# Swaps in a minibinder against a DUF3223 domain

The starting design was an 85-residue minibinder modelled against a DUF3223 domain-containing protein from Hyphomicrobiales. All structures and binding effects described here were predicted by computation, and none was measured.

Target sequence: MPVKIGSESFRTKKDAIRHCRAILYRQPLETEIEGEDAEFVHAVFNLRTDKVAELGTRTIVRFLRKLHRHNTPGFFAELSDGTFLDFSFMKAINTLPRASVAGGAVAADTL

Starting design: DDDFLEFKGGEPYNEEDLENFVDEMKDQAKIFFRLLKKYKGNPRKILREARKELKKYHKKHGLPQDEINEVLYLMSQYIKLLENQ

A model of the two together, with the target as the first chain:
């Protein structure tokens, strides 16, 4: 299994990124991400150890979809002090090691 | 739009992030690279024309319209990466 995030496994980083984007774009603005989606987004957030450190003593109340100032959608963590902390799922997933290259072959294959 | 070219706020994207954009969004990346070649040296025109073509592409393929702003932001980050090389 090349990429595991939380309880989900993905063949490639690209597939994990597509999963994150699907969650992001099925949410209405300013709505809480719930259920298994929230558990997954939290696992993605935890990959960003710099963002986790930035929390300090604050805790995450919920994750939601918000717009940045440039009207670009993104994941935000609402924190216990009422502030919001954004994080990029692309950067989070890019911190993961690539699958072993021992197989070198191609996979791709199929399509 | 001009806000995408003036980097503020959002996290900057590095070369690996932008490679993932190209791999995930191949058709949008094709639109972008054609416009980069056609309007070399004019980032504002590149992004303005990209928005027009992305509106058509996302409508045709049933993709979210607000995703266009994310794609334009990624394109702007790519342009900045190229300018800094």
């Amino acid at each position: 299994m090349p990429v595991k995030i939380g309880s989900e496994s993905f063949r490639t980083k690209k597939d994990a990124i597509r999963h994150c984007r699907a969650i992001l774009y099925r949410q209405p603005l300013e709505t809480e991400i719930e259920g298994e989606d929230a558990e997954f987004v939290h696992a993605v957030f935890n990959l960003r150890t710099d963002k986790v450190a930035e929390l300090g003593t604050r805790t995450i109340v919920r994750f939601l979809r918000k717009l940045h100032r440039h009207n670009t959608p993104g994941f935000f963590a609402e924190l216990s002090d009422g502030t919001f902390l954004d994080f990029s799922f692309m950067k989070a997933i890019n911190t993961l090691p690539r699958a072993s290259v021992a197989g070198g072959a191609v996979a791709a294959d199929t399509l | 739009d001009d806000d995408f070219l003036e980097f503020k706020g959002g996290e900057p994207y590095n070369e690996e992030d932008l490679e993932n954009f190209v791999d995930e969004m191949k058709d949008q990346a094709k639109i972008f690279f054609r416009l980069l070649k056609k309007y070399k040296g004019n980032p504002r025109k590149i992004l303005r024309e990209a928005r027009k073509e992305l509106k058509k592409y996302h409508k045709k393929h049933g993709l979210p319209q607000d995703e266009i702003n994310e794609v334009l932001y990624l394109m702007s980050q790519y342009i900045k990466l190229l300018e800094n090389q």

An early binder loop placed Glu11 by target Arg48 and Lys51, and Tyr13 against target Ser88 and Lys91. Binder helix 1 ran along a basic, helical surface, pairing Asp17 with target Lys91 and Glu24 with target Arg21. Binder helix 4 lay against target Arg21, Tyr25 and Asn71. Each design below was made from, and compared with, the best design so far. All swaps were in the binder.

## Glu24Trp/Tyr73Ser

Glu24Trp/Tyr73Ser gave a large predicted loss. Glu24 had formed a salt bridge with target Arg21 and rested against target Lys14, Ile17 and Arg18, while Tyr73 in helix 4 only grazed target Thr72. The variant could not be placed reliably. Removing an acid from this basic patch may have been costly, but the swaps were not separated.

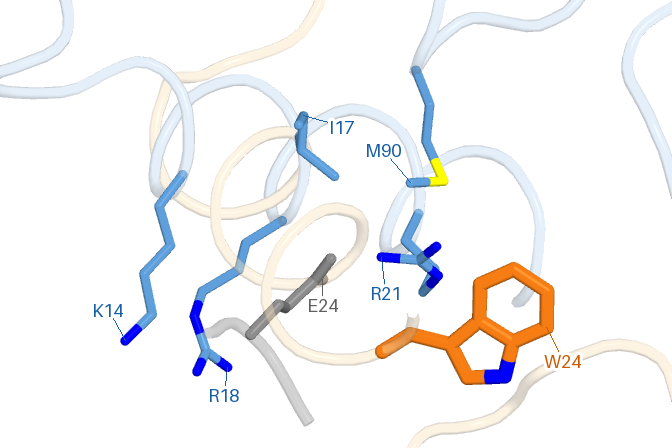
Glu24Trp overlaid on the earlier pose near target Lys14, Arg18 and Arg21, with the old side chain gray, the new one orange and target residues blue. Here and below, any dashes link polar atoms that lie close in one sampled model; the discussion ignores those that don't recur across predictions.

## Lys8Pro

With Lys8Pro, predicted affinity increased greatly. Lysine and proline alike only brushed target Arg69 and His70, but the backbone of neighbouring binder Gly9 gained a hydrogen bond to target His68. Binder Glu16 lost its salt bridge to target Lys13. Proline restricts the backbone and may have held the loop in a useful shape. The swap was carried forward.

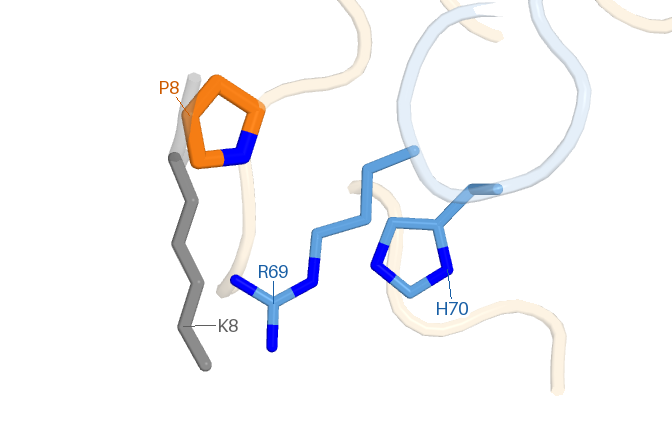
Lys8Pro beside target Arg69 and His70.

## Asp3Leu/Pro12Glu

Asp3Leu/Pro12Glu was far inferior by the score. Of these loop residues, Asp3 had scarcely reached target His70, whereas Pro12 had made a backbone hydrogen bond to target Lys91. No dependable pose emerged. Losing the proline might have loosened the loop, although either swap could have been responsible.

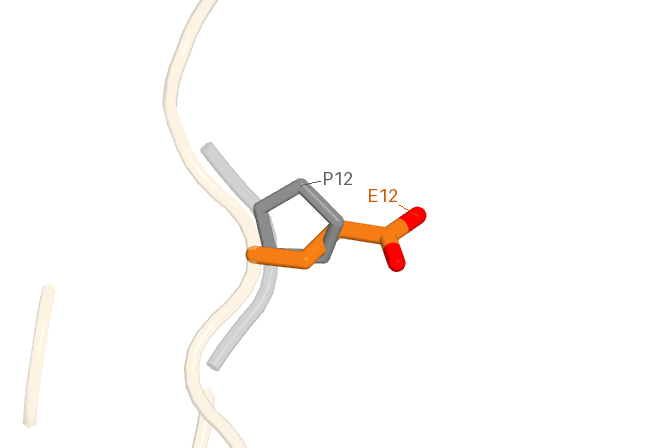
Pro12Glu overlaid on the earlier pose, with no target residue close enough to draw.

## Tyr13Met/Asp17Trp

Tyr13Met/Asp17Trp was predicted to be strongly deleterious. Tyr13 had hydrogen-bonded to target Ser88, and Asp17 had made a salt bridge to target Lys91 and a hydrogen bond to target Asn94. The new side chains lacked the hydroxyl and the charge, which may explain why the variant had no clear placement.

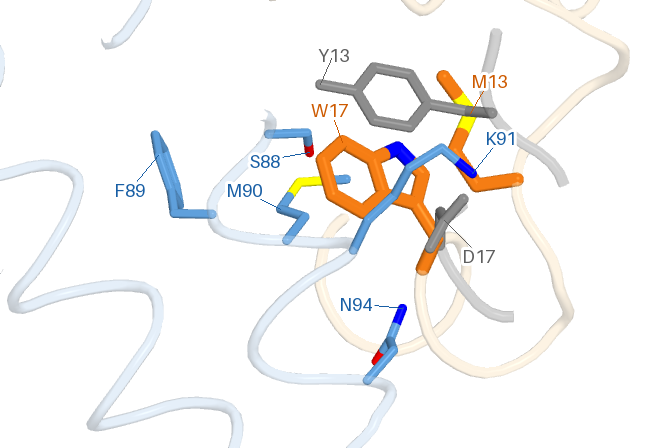
Tyr13Met/Asp17Trp overlaid on the earlier pose near target Ser88, Met90, Lys91 and Asn94.

## Tyr13Phe/Glu16Asp

Predicted affinity was much lower for Tyr13Phe/Glu16Asp. Phenylalanine kept the ring that had lain against target Ser88 and Lys91 but lacked its hydroxyl, and aspartate shortened a helix 1 side chain that had touched target Asn94. The new contacts were uncertain. Both designs that removed the hydroxyl fared poorly, though neither isolated it.

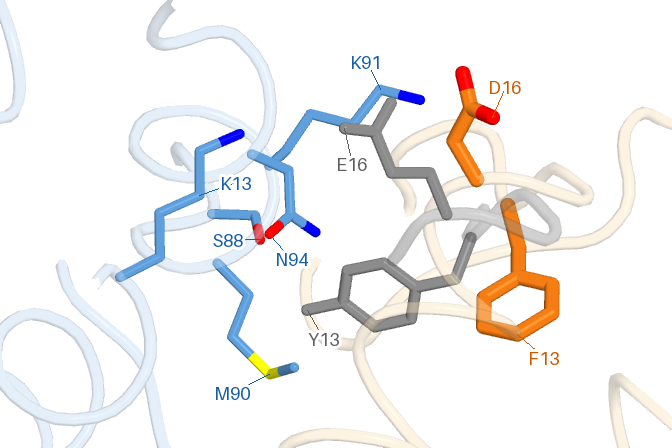
Tyr13Phe/Glu16Asp with target Lys13, Ser88, Lys91 and Asn94.

## Glu11Lys

Glu11Lys brought a large predicted loss. Glu11 had formed salt bridges with target Arg48 and Lys51, hydrogen-bonded to the backbone of target Ser88 and leaned on target Lys91. Lysine would probably be repelled by these basic residues, and the binder's position became uncertain.

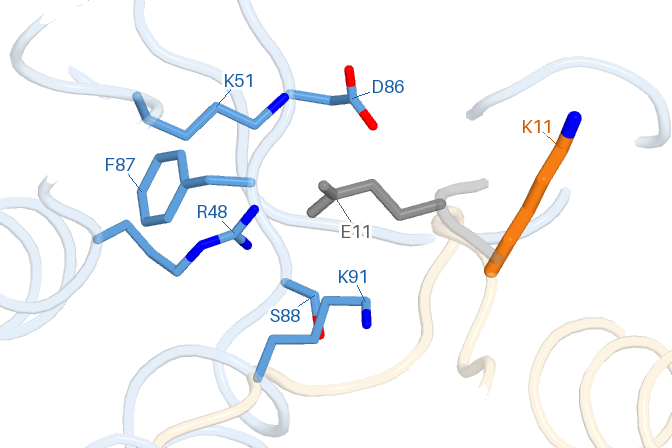
Glu11Lys overlaid on the earlier pose near target Arg48, Lys51, Ser88 and Lys91.

## Glu11Ile

After Glu11Ile, predicted affinity decreased sharply, and no trustworthy pose remained. Isoleucine added no positive charge, but its side chain could form neither salt bridges nor hydrogen bonds. This suggested that the site needed glutamate's polar contacts, beyond simply being unsuited to lysine.

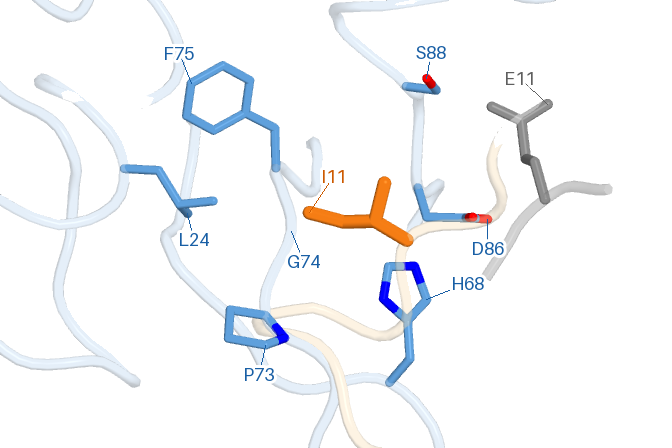
Glu11Ile overlaid on the earlier pose near target His68, Asp86 and Ser88.

## Glu11Gln/Lys26Gln

By the score, Glu11Gln/Lys26Gln was far inferior. Gln11 retained roughly the shape of glutamate without its charge, while Gln26 in helix 2 removed a positive charge that had been near target Lys14. The variant's contacts could not be established. Any relief of repulsion was probably outweighed by losing the acid at position 11.

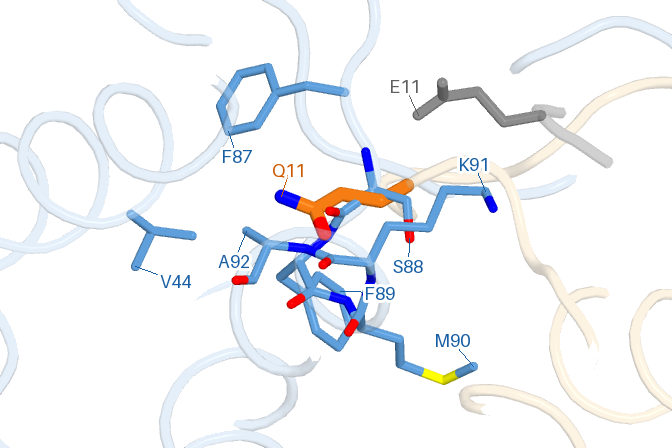
Glu11Gln overlaid on the earlier pose near target Phe87, Ser88 and Lys91.

## Glu24Asp

Glu24Asp was predicted to be highly deleterious. In the best design so far, Glu24 lay against target Arg18 and paired with target Arg21. Aspartate preserved the charge but was one methylene shorter, and it yielded no reliable pose. Reach therefore appeared to matter here.

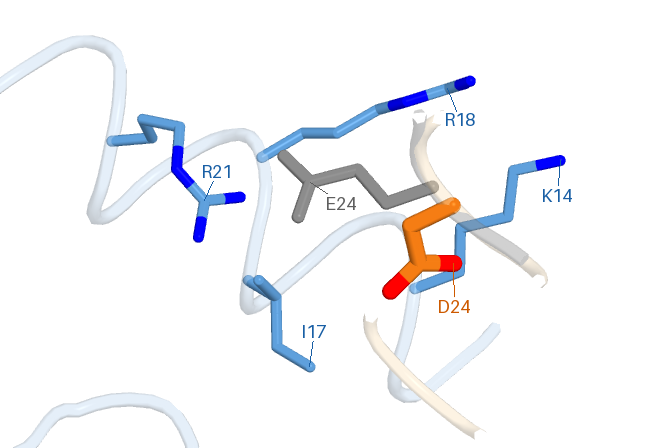
Glu24Asp overlaid on the earlier pose near target Lys14, Ile17, Arg18 and Arg21.

## Glu24Lys

Glu24Lys left predicted affinity much lower. It replaced the acid facing target Arg18 and Arg21 with a base, and the complex could not be modelled with confidence. Together with the aspartate result, this suggested that position 24 needed both length and negative charge.

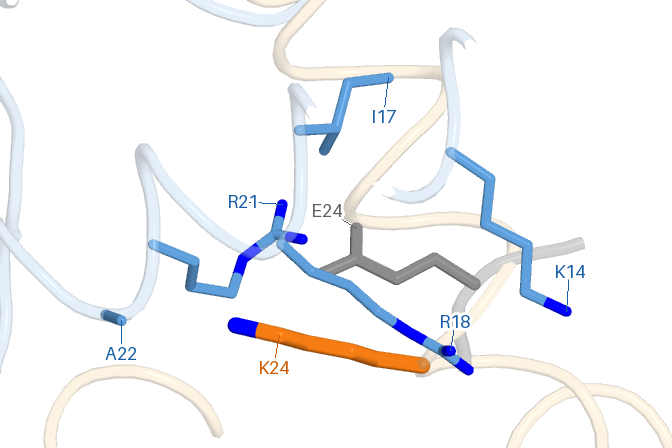
Glu24Lys overlaid on the earlier pose near target Lys14, Ile17, Arg18 and Arg21.

## Phe7Ser/Asn20Leu

Phe7Ser/Asn20Leu produced a predicted gain. In the loop, Ser7 kept phenylalanine's contact with target His70 and added a backbone hydrogen bond to it. In helix 1, Asn20 had touched target Ile17 and hydrogen-bonded to target Asn94, whereas Leu20 simply rested against Asn94. Binder Lys26 was also no longer close to target Lys14. Neither swap could be credited alone, and both were kept.

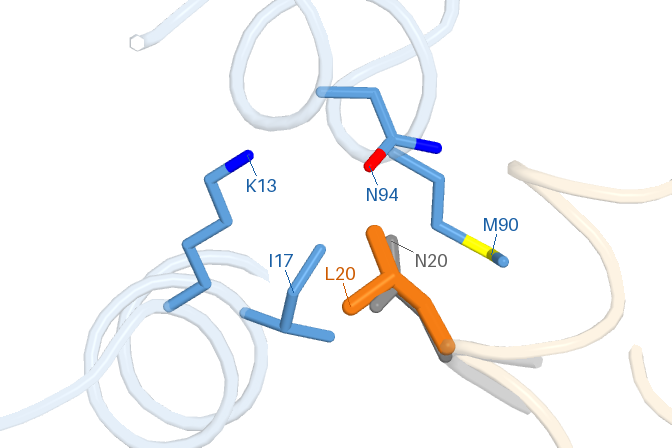
Asn20Leu among target Lys13, Ile17, Met90 and Asn94.

## Met25Phe/Glu67Gln

Predicted affinity decreased with Met25Phe/Glu67Gln. Binder loop position 25 still met target Arg21, and position 67 in helix 4 still met target Tyr25. Binder Leu20 gained contact with target Met90, while binder Glu24 lost contact with target Lys14. These small shifts did not clearly explain the result, and the swaps were dropped.

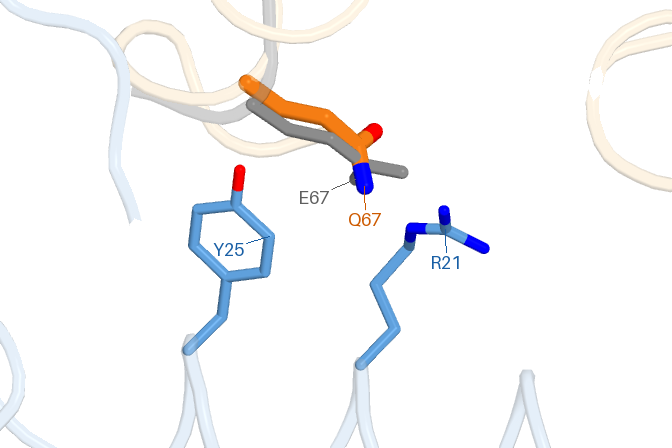
Glu67Gln beside target Arg21 and Tyr25.

## Phe21Met/Glu24Asp

Phe21Met/Glu24Asp resulted in a large predicted loss. In helix 1, Phe21 had only skimmed target Met90, whereas Glu24 lay among target Lys14, Ile17 and Arg18 and paired with target Arg21. The new pose was unreliable. Glu24Asp was the likelier cause, given its earlier effect alone.

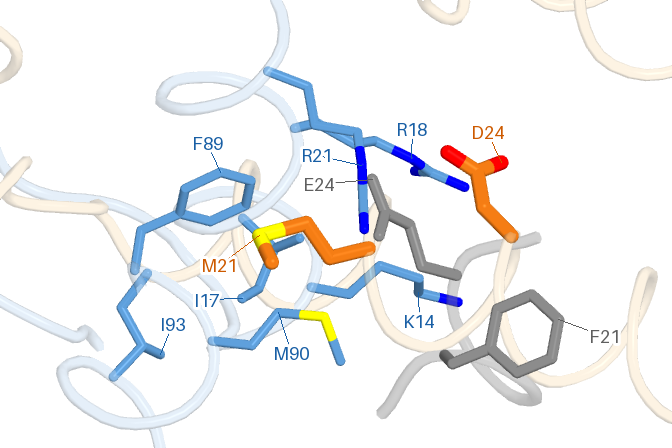
Phe21Met/Glu24Asp overlaid on the earlier pose near target Ile17, Arg18, Arg21 and Met90.

## Asp17Glu/Phe21Trp

Asp17Glu/Phe21Trp was superior by the score. Glu17 preserved the salt bridge to target Lys91 and lay along both that residue and target Asn94, giving up aspartate's hydrogen bond to the latter. Trp21 settled against target Met90, which phenylalanine had hardly reached. The larger side chains may have filled the interface better, although their separate contributions were unknown. Both were carried forward.

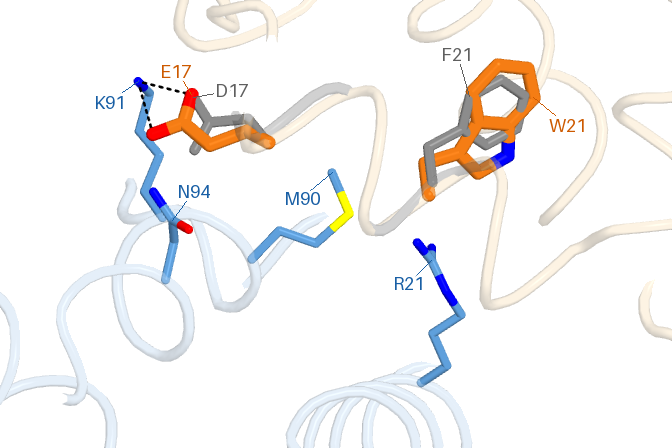
Asp17Glu/Phe21Trp with target Arg21, Met90, Lys91 and Asn94.

## Glu16Gln

Glu16Gln was predicted to be about neutral. Glu16 had by then been resting on target Asn94 and forming a salt bridge with target Arg98, while glutamine kept only a faint contact with Asn94. That salt bridge apparently contributed little. The best design so far retained Glu16.

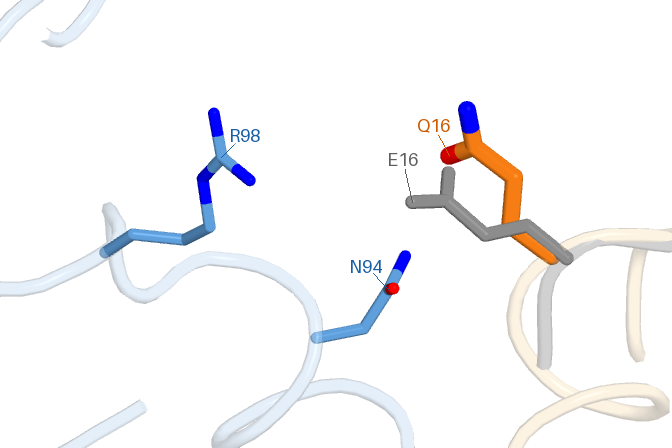
Glu16Gln beside target Asn94 and Arg98.

## Gly10Tyr

For Gly10Tyr, predicted affinity was lower. The loop glycine had only grazed target His68, while tyrosine pressed against target His68 and Ser88. However, binder Gly9 lost its backbone hydrogen bond to target Thr72, Glu11 its salt bridge to target Lys51, and Tyr13 its contact with target Met90. The ring seemed to fit at its neighbours' expense and was not kept.

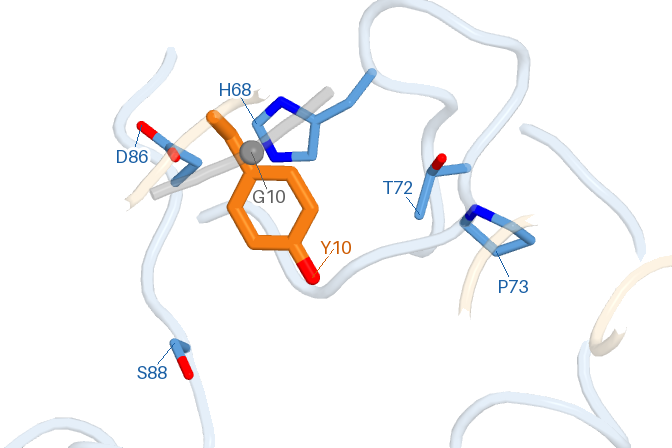
Gly10Tyr near target His68, Thr72 and Ser88.

## Glu11Ala

Glu11Ala caused a large predicted loss. Alanine made only a glancing contact with target Lys91, losing the salt bridges to target Arg48 and Lys51 and the hydrogen bond to target Ser88. The backbone bonds from binder Gly9 to target His68 and Thr72 also disappeared, suggesting that Glu11 helped anchor the surrounding loop.

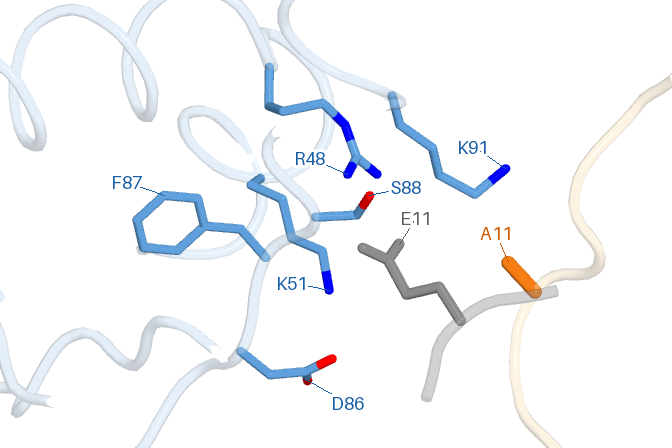
Glu11Ala with target Arg48, Lys51, Ser88 and Lys91.

## Asp66Glu

Asp66Glu left predicted affinity essentially unchanged. At this helix 4 position, either acid lay against target Tyr25 and Leu29, so the extra length found no new partner. Asp66 was retained.

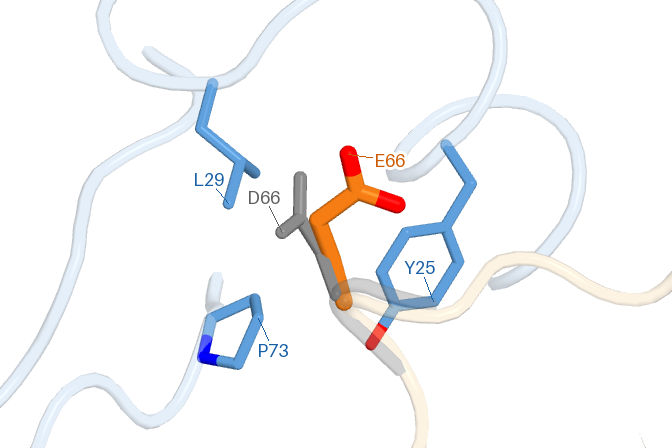
Asp66Glu beside target Tyr25, Leu29 and Pro73.

## Phe7Ser/Lys8Pro/Asp17Glu/Asn20Leu/Phe21Trp

The best design overall combined these swaps. It was far superior to the starting design by the score, and its interface was predicted with confidence.

Final design: DDDFLESPGGEPYNEEELELWVDEMKDQAKIFFRLLKKYKGNPRKILREARKELKKYHKKHGLPQDEINEVLYLMSQYIKLLENQ

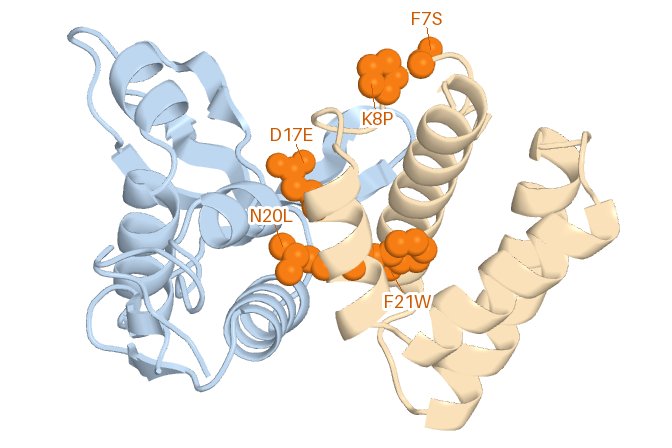
The final complex, with the target pale blue, the binder pale orange and side chains that differ from the start as orange spheres.

The predictions most clearly favored glutamate at binder position 11, facing target Arg48 and Lys51, and at position 24, facing target Arg21. Every replacement at either position came with a large predicted loss, even the shorter acid at 24. By contrast, the charge at binder position 16 and the length of the acid at 66 mattered little.

In the binder loop, the predictions favored Pro8 and a small Gly10, probably to support backbone hydrogen bonds with the target's strands. Evidence from paired swaps also supported Ser7, Pro12 and the hydroxyl-bearing Tyr13. Along helix 1, such pairs favored a long acid at 17 against target Lys91, leucine at 20 against target Lys13, Ile17 and Asn94, and a large aromatic at 21 against target Met90. The predictions argued against neutralizing or reversing Glu11 or Glu24, shortening Glu24, or adding loop bulk that displaced existing polar contacts.